The target is the mitochondrial 10 kDa heat shock protein.

Target sequence: MATKLKSAKSIVPLLDRILVQRIKADTKTASGIFLPEKSVEKLSEGRVISVGKGGYNKEGKLAQPSVAVGDRVLLPAYGGSNIKVGEEEYSLYRDHELLAIIKE

Starting nanobody, numbered sequentially along the chain: QVQLVESGGGLVQAGGSLRLSCAASGFTISNSNVWWYRQAPGKEREWVAAIMSTEDEKWYADSVKGRFTISRDNAKNTVYLQMNSLKPEDTAVYYCNVDYRDPSGELRSYWGQGTQVTVSA

This is the structural model for those sequences.
Amino acid sequence: MATKLKSAKSIVPLLDRILVQRIKADTKTASGIFLPEKSVEKLSEGRVISVGKGGYNKEGKLAQPSVAVGDRVLLPAYGGSNIKVGEEEYSLYRDHELLAIIKE
Amino acid sequence: QVQLVESGGGLVQAGGSLRLSCAASGFTISNSNVWWYRQAPGKEREWVAAIMSTEDEKWYADSVKGRFTISRDNAKNTVYLQMNSLKPEDTAVYYCNVDYRDPSGELRSYWGQGTQVTVSA
């Protein structure tokens, strides 16, 4: 049974989980040359919508996530759990699954 | 052509207020997530507030909660950031960013050019 959510605030990421929304990567190079889609590895980008409080380290202390709300991030080709909110689709990842912060 | 223009910045004394505008052209802002960021000299850009396309859901950074209010006026195709109880540490260039779902269904990101806010002690 699919959960029908109306607001992203209904999803509170637990521990080091990160809620993201996928964003289309620019296929142009810095010089303005289009890269063919076949030559681009199948990695997605996302916008961080919300973050959990973090994970507990070996000493039992809360370690904050590596990303913050509003960050643009590089996502792995696999993984993540998809959640539909209204007409939009979001994805949950563990902090360590995110590959990079993309500085815009 | 998609464009975003921020306005409303200026010089204000601590405790004062300013209202920033992010005016959109070339698309309808009602279908977009709108994000405000700020960047002080020598610091990394940081997120401030957001208004989501779904339910006009509003989010705020802890540093501005209770002082800043984000809102959307679809008739004017504009998002506002009302900044009250301003502090010198709010001094920065403020940028709006839009995640816009284009007709192909892809969510794409666009930035404005920024507006300067300076809060004197």

Every structure here, and every verdict on binding, comes from computation rather than experiment.

What happens if the binder's Glu57, in CDR2, changes to Met and its Ser109, in CDR3, to Gln?

Result: The design is predicted to bind worse than the starting baseline. Glu57 hydrogen-bonds to the target's Ser7 and to the backbone of Ala8 and Lys9, whereas Met only rests against Ser7 and Ala8. Gln109 trades serine's hydrogen bond to target Arg47 for contact with Ile23 and Arg72. Either polar loss could be responsible.

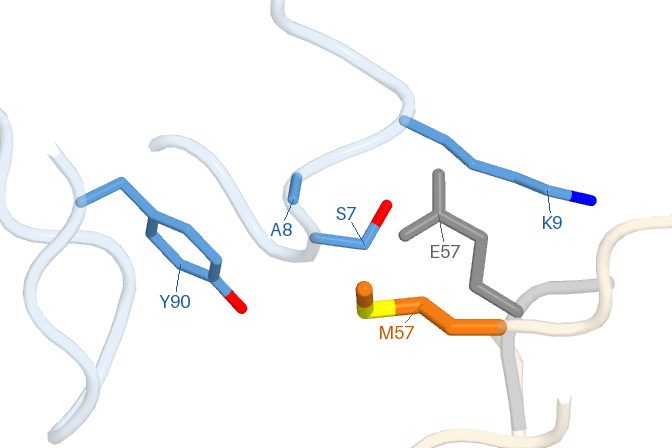
Glu57 to Met beside target Ser7, Ala8 and Lys9, with the old side chain gray, the new one orange and the target's residues blue. Dashes in these pictures mark polar contacts in a single prediction; the text goes by what most predictions agree on, which may be fewer bonds.

How does the binder respond to Arg101 to His and Ser109 to Asn, both in CDR3?

Result: Predicted binding is reduced. Arg101's salt bridge with target Glu88 becomes a hydrogen bond from the shorter, usually neutral histidine. Asn109 bonds to target Arg72 instead of Arg47, and several nonpolar contacts disappear elsewhere. The new bonds may be poor substitutes for the old.

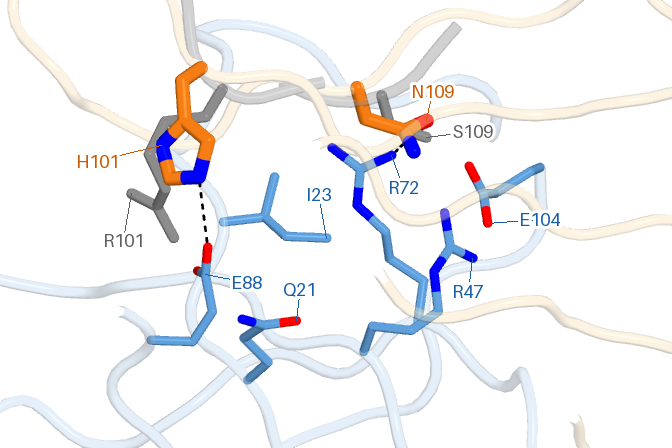
Ser109 to Asn and Arg101 to His, with target Arg47, Arg72 and Glu88.

What about Trp35 to Tyr in CDR1, together with Leu107 to Glu in CDR3?

Result: The design is far less likely to bind, by the model, and no reliable complex emerges. In the baseline, Trp35 covers target Arg47, Ile49, Val69 and Gly70, while Leu107 lies against Gln21 and Ile23. A smaller ring and a charge at a greasy contact are both plausible causes.

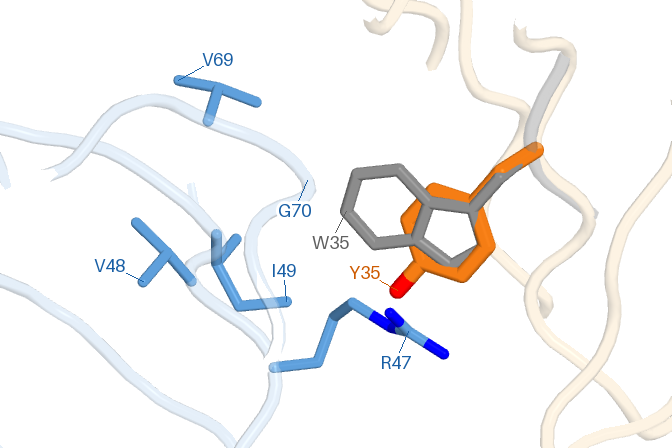
Trp35 to Tyr, laid onto the earlier design's pose, near target Arg47, Ile49, Val69 and Gly70.

Suppose Glu57 changes to Trp and Asn97, in CDR3, to Glu. How does the design fare?

Result: It underperforms in silico. Glu97 replaces a hydrogen bond to target Arg47 with salt bridges to Arg47 and Arg72. Trp57, however, touches target Ala8 and Lys9 without glutamate's hydrogen bonds, and the binder's Lys58 and Trp59 lose their hold on that stretch. These losses seem to outweigh the new charge pairs.

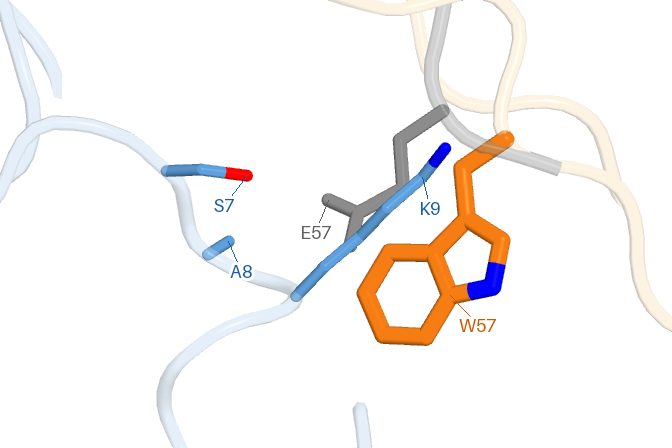
Glu57 to Trp beside target Ser7, Ala8 and Lys9.

What is the effect of Lys58 to Trp in CDR2 and Arg108 to Trp in CDR3?

Result: The binder is predicted to bind worse. Position 58 keeps its backbone hydrogen bond to target Lys9, and position 108 still leans on target Lys24, so neither ring finds a new partner. Nearby, the binder's Met52 slips off Ile49 and Glu57 off Ala8, which may contribute.

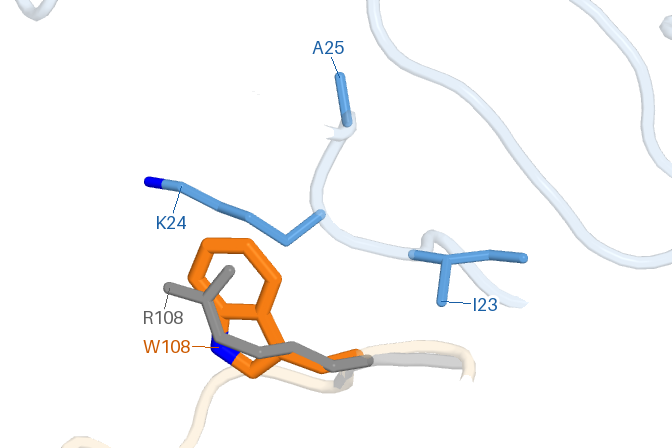
Arg108 to Trp near target Ile23, Lys24 and Ala25.

Where do two CDR2 changes, Met52 to Leu and Lys58 to Thr, lead?

Result: Predicted binding is improved, and this design becomes the baseline. Met52 sat against target Ile49, while Leu only grazes Ala8, Ile49 and Tyr90. Thr58 retains the backbone bond to target Lys9. The contacts do not explain the gain, and neither change can be credited alone.

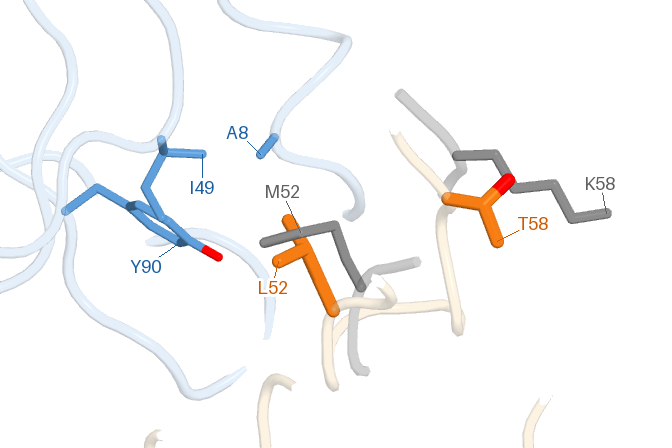
Met52 to Leu and Lys58 to Thr, with target Ala8, Ile49 and Tyr90.

From here, what follows from Leu52 to Asn and Ser109 to His?

Result: Predicted binding is greatly reduced, with no dependable placement on the target. Asn would bring a polar amide to the largely nonpolar patch around target Ile49, and His would put a ring where a small hydroxyl bonds to target Arg47. Either could be disruptive.

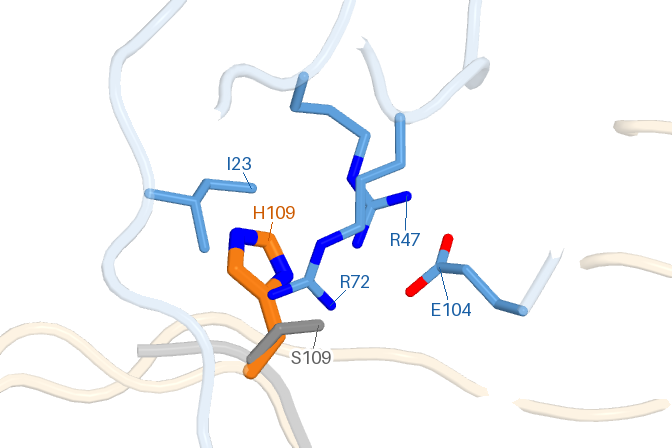
Ser109 to His, laid onto the earlier design's pose, near target Ile23, Arg47 and Arg72.

How does the interface take Thr54 to Trp in CDR2 and Asp99 to Trp in CDR3?

Result: The design is predicted to bind far worse. The binder shifts, and position 54 moves from target Val85 and Glu88 to Gly86 and Glu87. Trp99 spreads over target Ile23, Gly46, Arg47 and Arg72, but cannot form aspartate's salt bridge with Arg47. The extra surface apparently does not make up for that loss and the displacement.

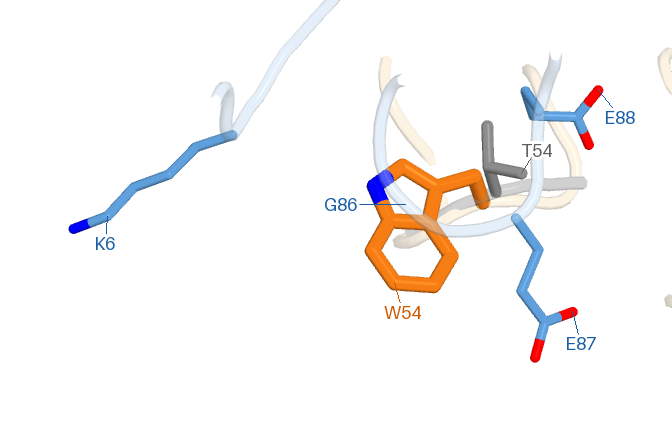
Thr54 to Trp, with the old binder laid onto the new pose, near target Gly86, Glu87 and Glu88.

What if Thr54 changes to Val and Arg101 to Lys?

Result: The design outperforms the baseline in silico and replaces it. Valine has threonine's shape, with a methyl in place of the hydroxyl. It keeps target Val85 and Glu88 and also reaches Tyr90, which suggests a site suited to a compact nonpolar group. Lys101 preserves the salt bridge to Glu88, and either change may contribute.

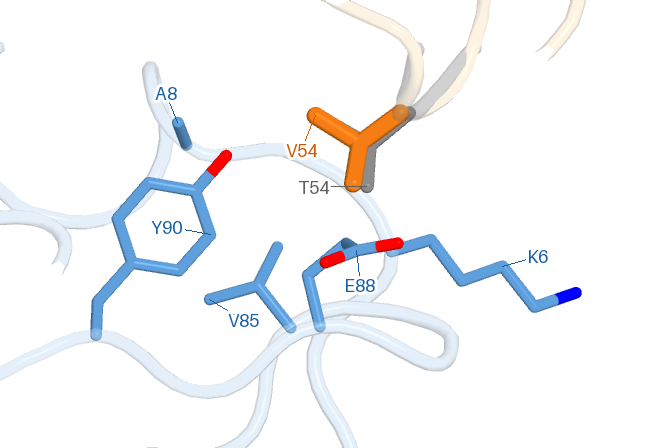
Thr54 to Val among target Val85, Glu88 and Tyr90.

How do Asp99 to Thr and Ser109 to Ile play out?

Result: The binder is much less likely to bind, by the model. Both positions give up their polar links to target Arg47: Thr99 merely brushes Gln21 and Ile23, and Ile109 settles against Ile23 and Arg72. The binder's Lys101 also loses its salt bridge. Leaving Arg47 with fewer partners is probably costly.

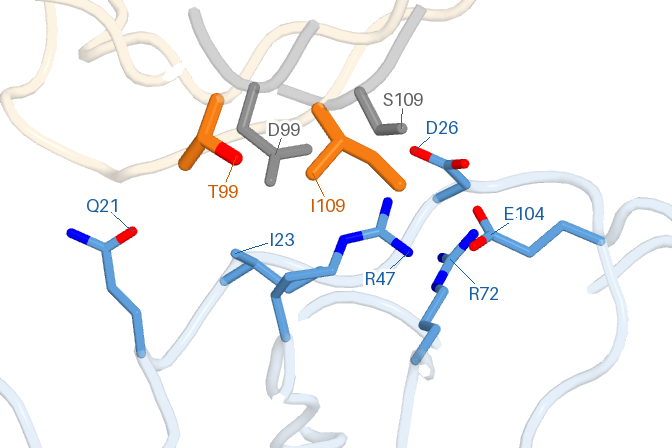
Ser109 to Ile and Asp99 to Thr, with target Ile23, Arg47 and Arg72.

What comes of pairing Leu52 to Ala with Glu57 to Lys?

Result: Predicted binding falls sharply, and the model finds no convincing arrangement. Ala removes most of the side chain facing target Ile49. Lys cannot accept the hydrogen bonds that Glu57 takes from the target backbone, and it would bring positive charge near target Lys9. Both may matter.

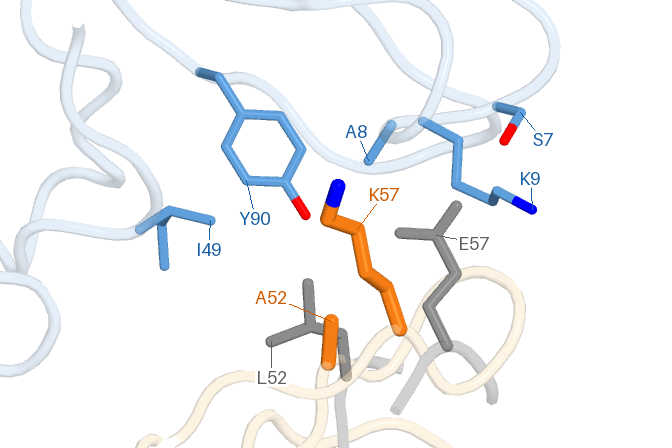
Glu57 to Lys and Leu52 to Ala, with target Ser7, Ala8, Lys9 and Ile49.

What do Leu52 to Trp and, next door in CDR2, Ser53 to Asp do?

Result: The design underperforms badly in silico. Trp52 makes fuller contact with target Ala8 and Ile49, but the binder's Val54 leaves Val85 and Glu88, and Glu57 loses its bond to Ala8. Asp53 places a negative charge near target Glu88, which serine only skimmed. Crowding and repulsion are both likely factors.

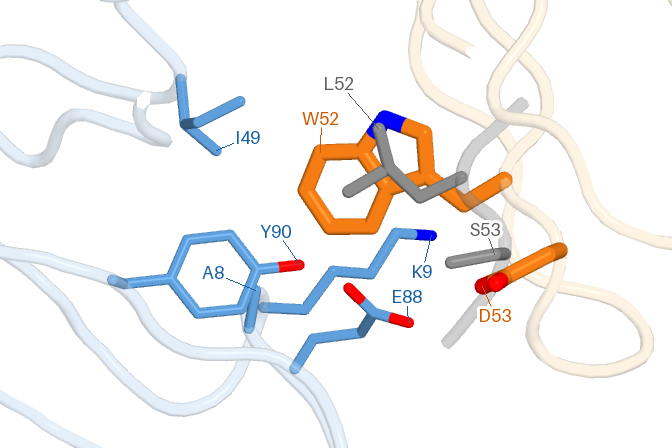
Leu52 to Trp and Ser53 to Asp, with target Ala8, Ile49 and Glu88.

How does the design fare with Asn33 to Thr in CDR1 and Leu52 back to Met?

Result: It is predicted to bind much worse. The shorter Thr33 loses asparagine's hydrogen bond to target Gln21. Met52 regains its contact with target Ile49, while the binder's Glu57 sits less closely against Ala8. The missing bond is a reasonable suspect, though the return to methionine may also count.

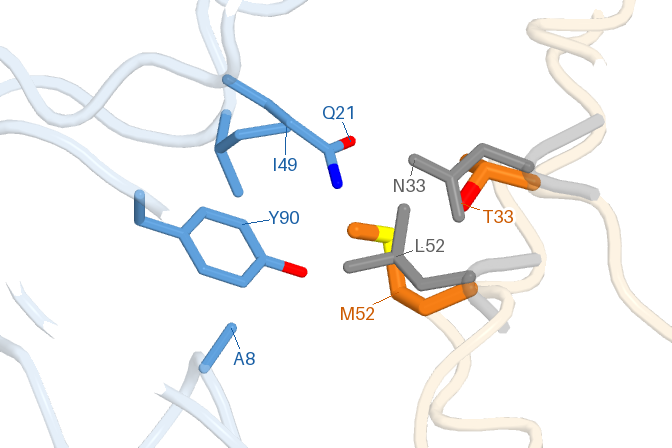
Leu52 to Met and Asn33 to Thr, with target Gln21 and Ile49.

What happens with Ser53 to Pro and Leu107 to Phe?

Result: Predicted binding is strongly reduced. Pro53 stays at the fringe of target Glu88, and Phe107 keeps leucine's contacts with Gln21 and Ile23 and the backbone bond to Lys24. The contacts leave the drop unexplained, although proline could strain the loop or the ring could fit poorly.

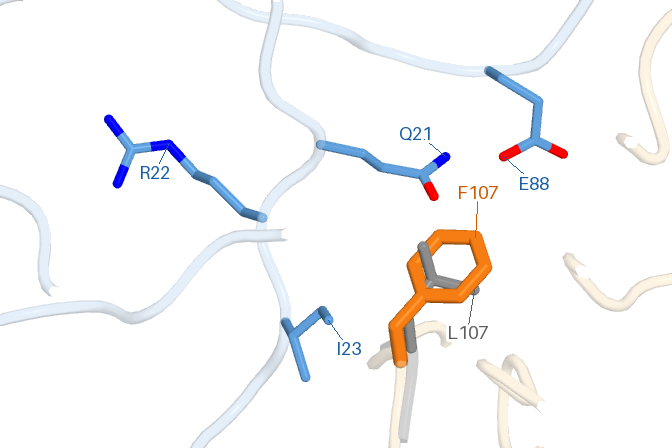
Leu107 to Phe near target Gln21, Arg22 and Ile23.

And if Trp35 changes to Gln while Arg108 changes to Tyr?

Result: The design is far less likely to bind, by the model. Tyr108 stays against target Lys24 and removes a pairing of like charges. Gln35 gains a hydrogen bond to target Arg47 but gives up all of tryptophan's packing, from Arg47 and Ile49 to Val69 and Gly70. That broad cover probably matters more.

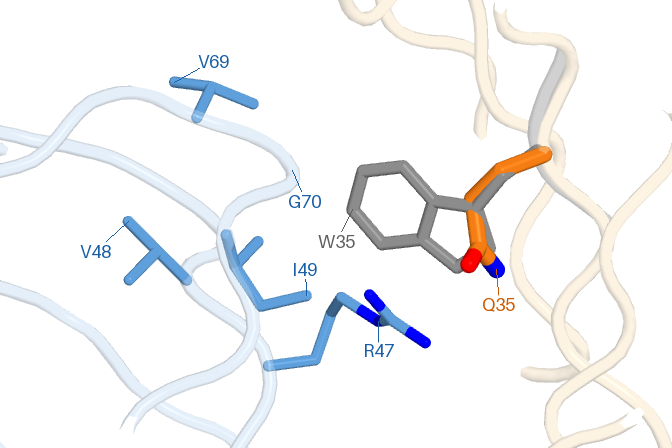
Trp35 to Gln near target Arg47, Ile49, Val69 and Gly70.

What is the outcome of Glu57 to Asp combined with Asp99 to Phe?

Result: The binder is predicted to bind far worse. One carbon shorter, Asp57 still bonds to target Ser7 and Ala8 but misses the backbone of Lys9. Phe99 lies against target Ile23 and Arg47 with no salt bridge. Reach at one position and charge at the other both appear relevant.

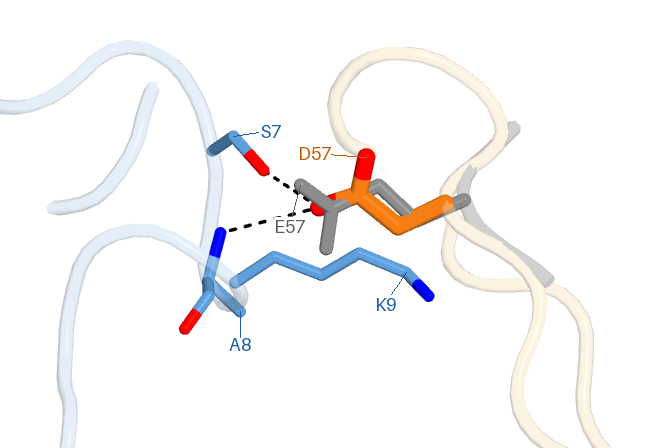
Glu57 to Asp beside target Ser7, Ala8 and Lys9.

How about Trp35 to Lys, with Lys101 back to Arg?

Result: The design falls well below the baseline in silico. Arg101 keeps the salt bridge to target Glu88. Lys35 replaces the ring's packing with a positive charge close to target Arg47, and the binder's Asn97 loses its bond to that arginine. Position 35 is therefore the likelier cause.

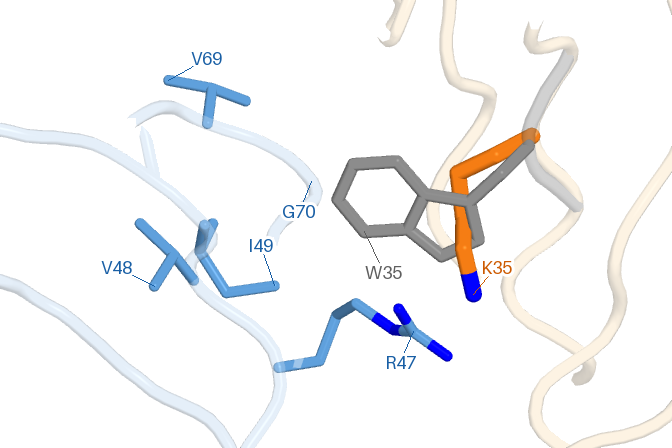
Trp35 to Lys near target Arg47, Ile49, Val69 and Gly70.

What do Ser53 to Asn and Asp99 to Glu bring?

Result: The design is predicted to bind better and becomes the baseline. Asn53 hydrogen-bonds to and nestles against target Glu88, which serine hardly reached. Glu99 keeps the Ile23 contact and the Arg47 salt bridge, and its longer chain also lies along Arg47. The binder's Asp102 gains a salt bridge to target Lys24. Both changes plausibly help by adding reach while keeping suitable chemistry.

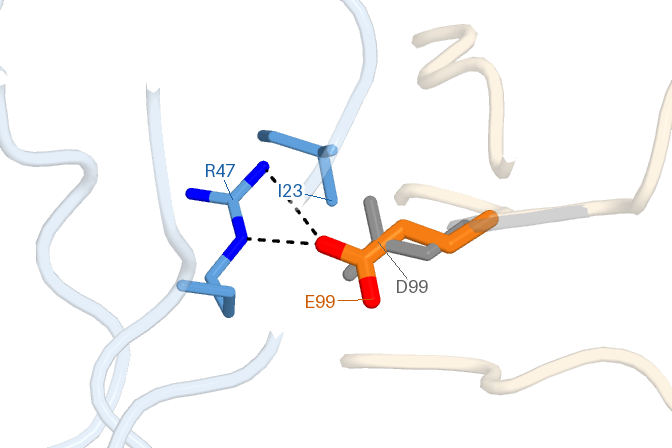
Asp99 to Glu beside target Ile23 and Arg47.

What results from Leu52 to Val and Glu55 to Thr, both in CDR2?

Result: Predicted binding is greatly reduced. Val52 only skims target Tyr90 and no longer reaches Ala8 or Ile49, while Thr55, like glutamate, is marginally near target Lys6. The binder's Asn53, Val54 and Glu57 each lose a contact, hinting that leucine helps seat the loop, though the lost negative charge could also matter.

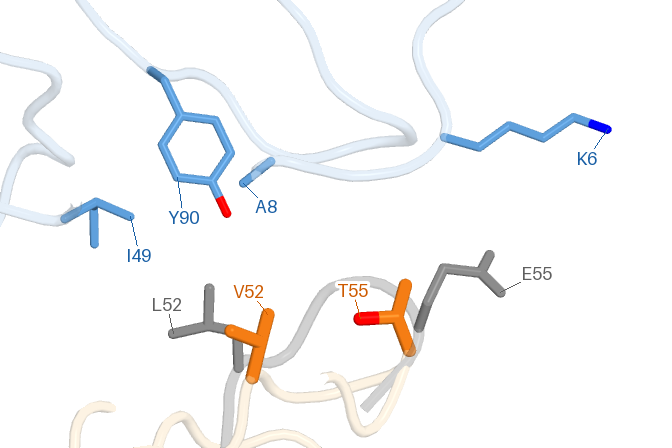
Leu52 to Val and Glu55 to Thr, with target Lys6, Ala8, Ile49 and Tyr90.

The best design overall carries Met52 to Leu, Ser53 to Asn, Thr54 to Val, Lys58 to Thr, Asp99 to Glu and Arg101 to Lys. It is predicted to bind far better than the start, with a confidently modelled interface.

Final sequence: QVQLVESGGGLVQAGGSLRLSCAASGFTISNSNVWWYRQAPGKEREWVAAILNVEDETWYADSVKGRFTISRDNAKNTVYLQMNSLKPEDTAVYYCNVEYKDPSGELRSYWGQGTQVTVSA

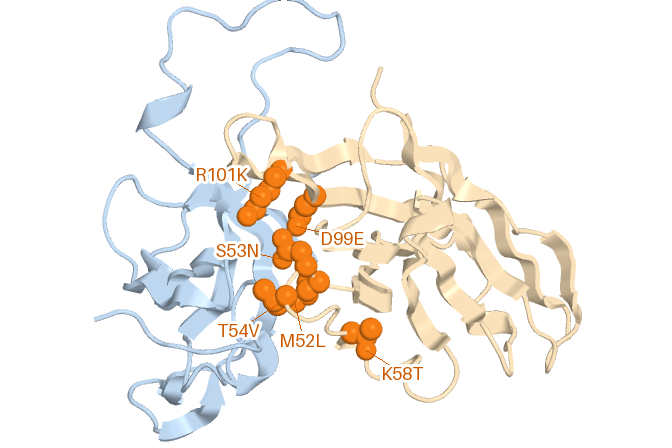
The whole final complex, with the target pale blue, the binder pale orange and the side chains that differ from the start as orange spheres.

What does this target want from a binder? Because the changes come in pairs, preferences at single positions are inferences. The predictions favor surrounding target Arg47 with Trp35, which also covers Ile49 and Gly70, an acid at 99, preferably Glu, and hydrogen bonds from Tyr37, Asn97 and a small Ser109. They favor Glu57 for bonding along target Ser7 to Lys9, with Thr58 and Trp59 alongside. Around target Glu88, they favor a neutral amide at 53, a compact nonpolar residue at 54 and a positive charge at 101.

Leu suits position 52 despite its light contacts, and the predictions favor retaining Asn33 at target Gln21 and Leu107 against Ile23. They disfavor putting a positive charge beside Arg47 or a negative one beside Glu88, shrinking Trp35, and trading hydrogen bonds or salt bridges for nonpolar bulk.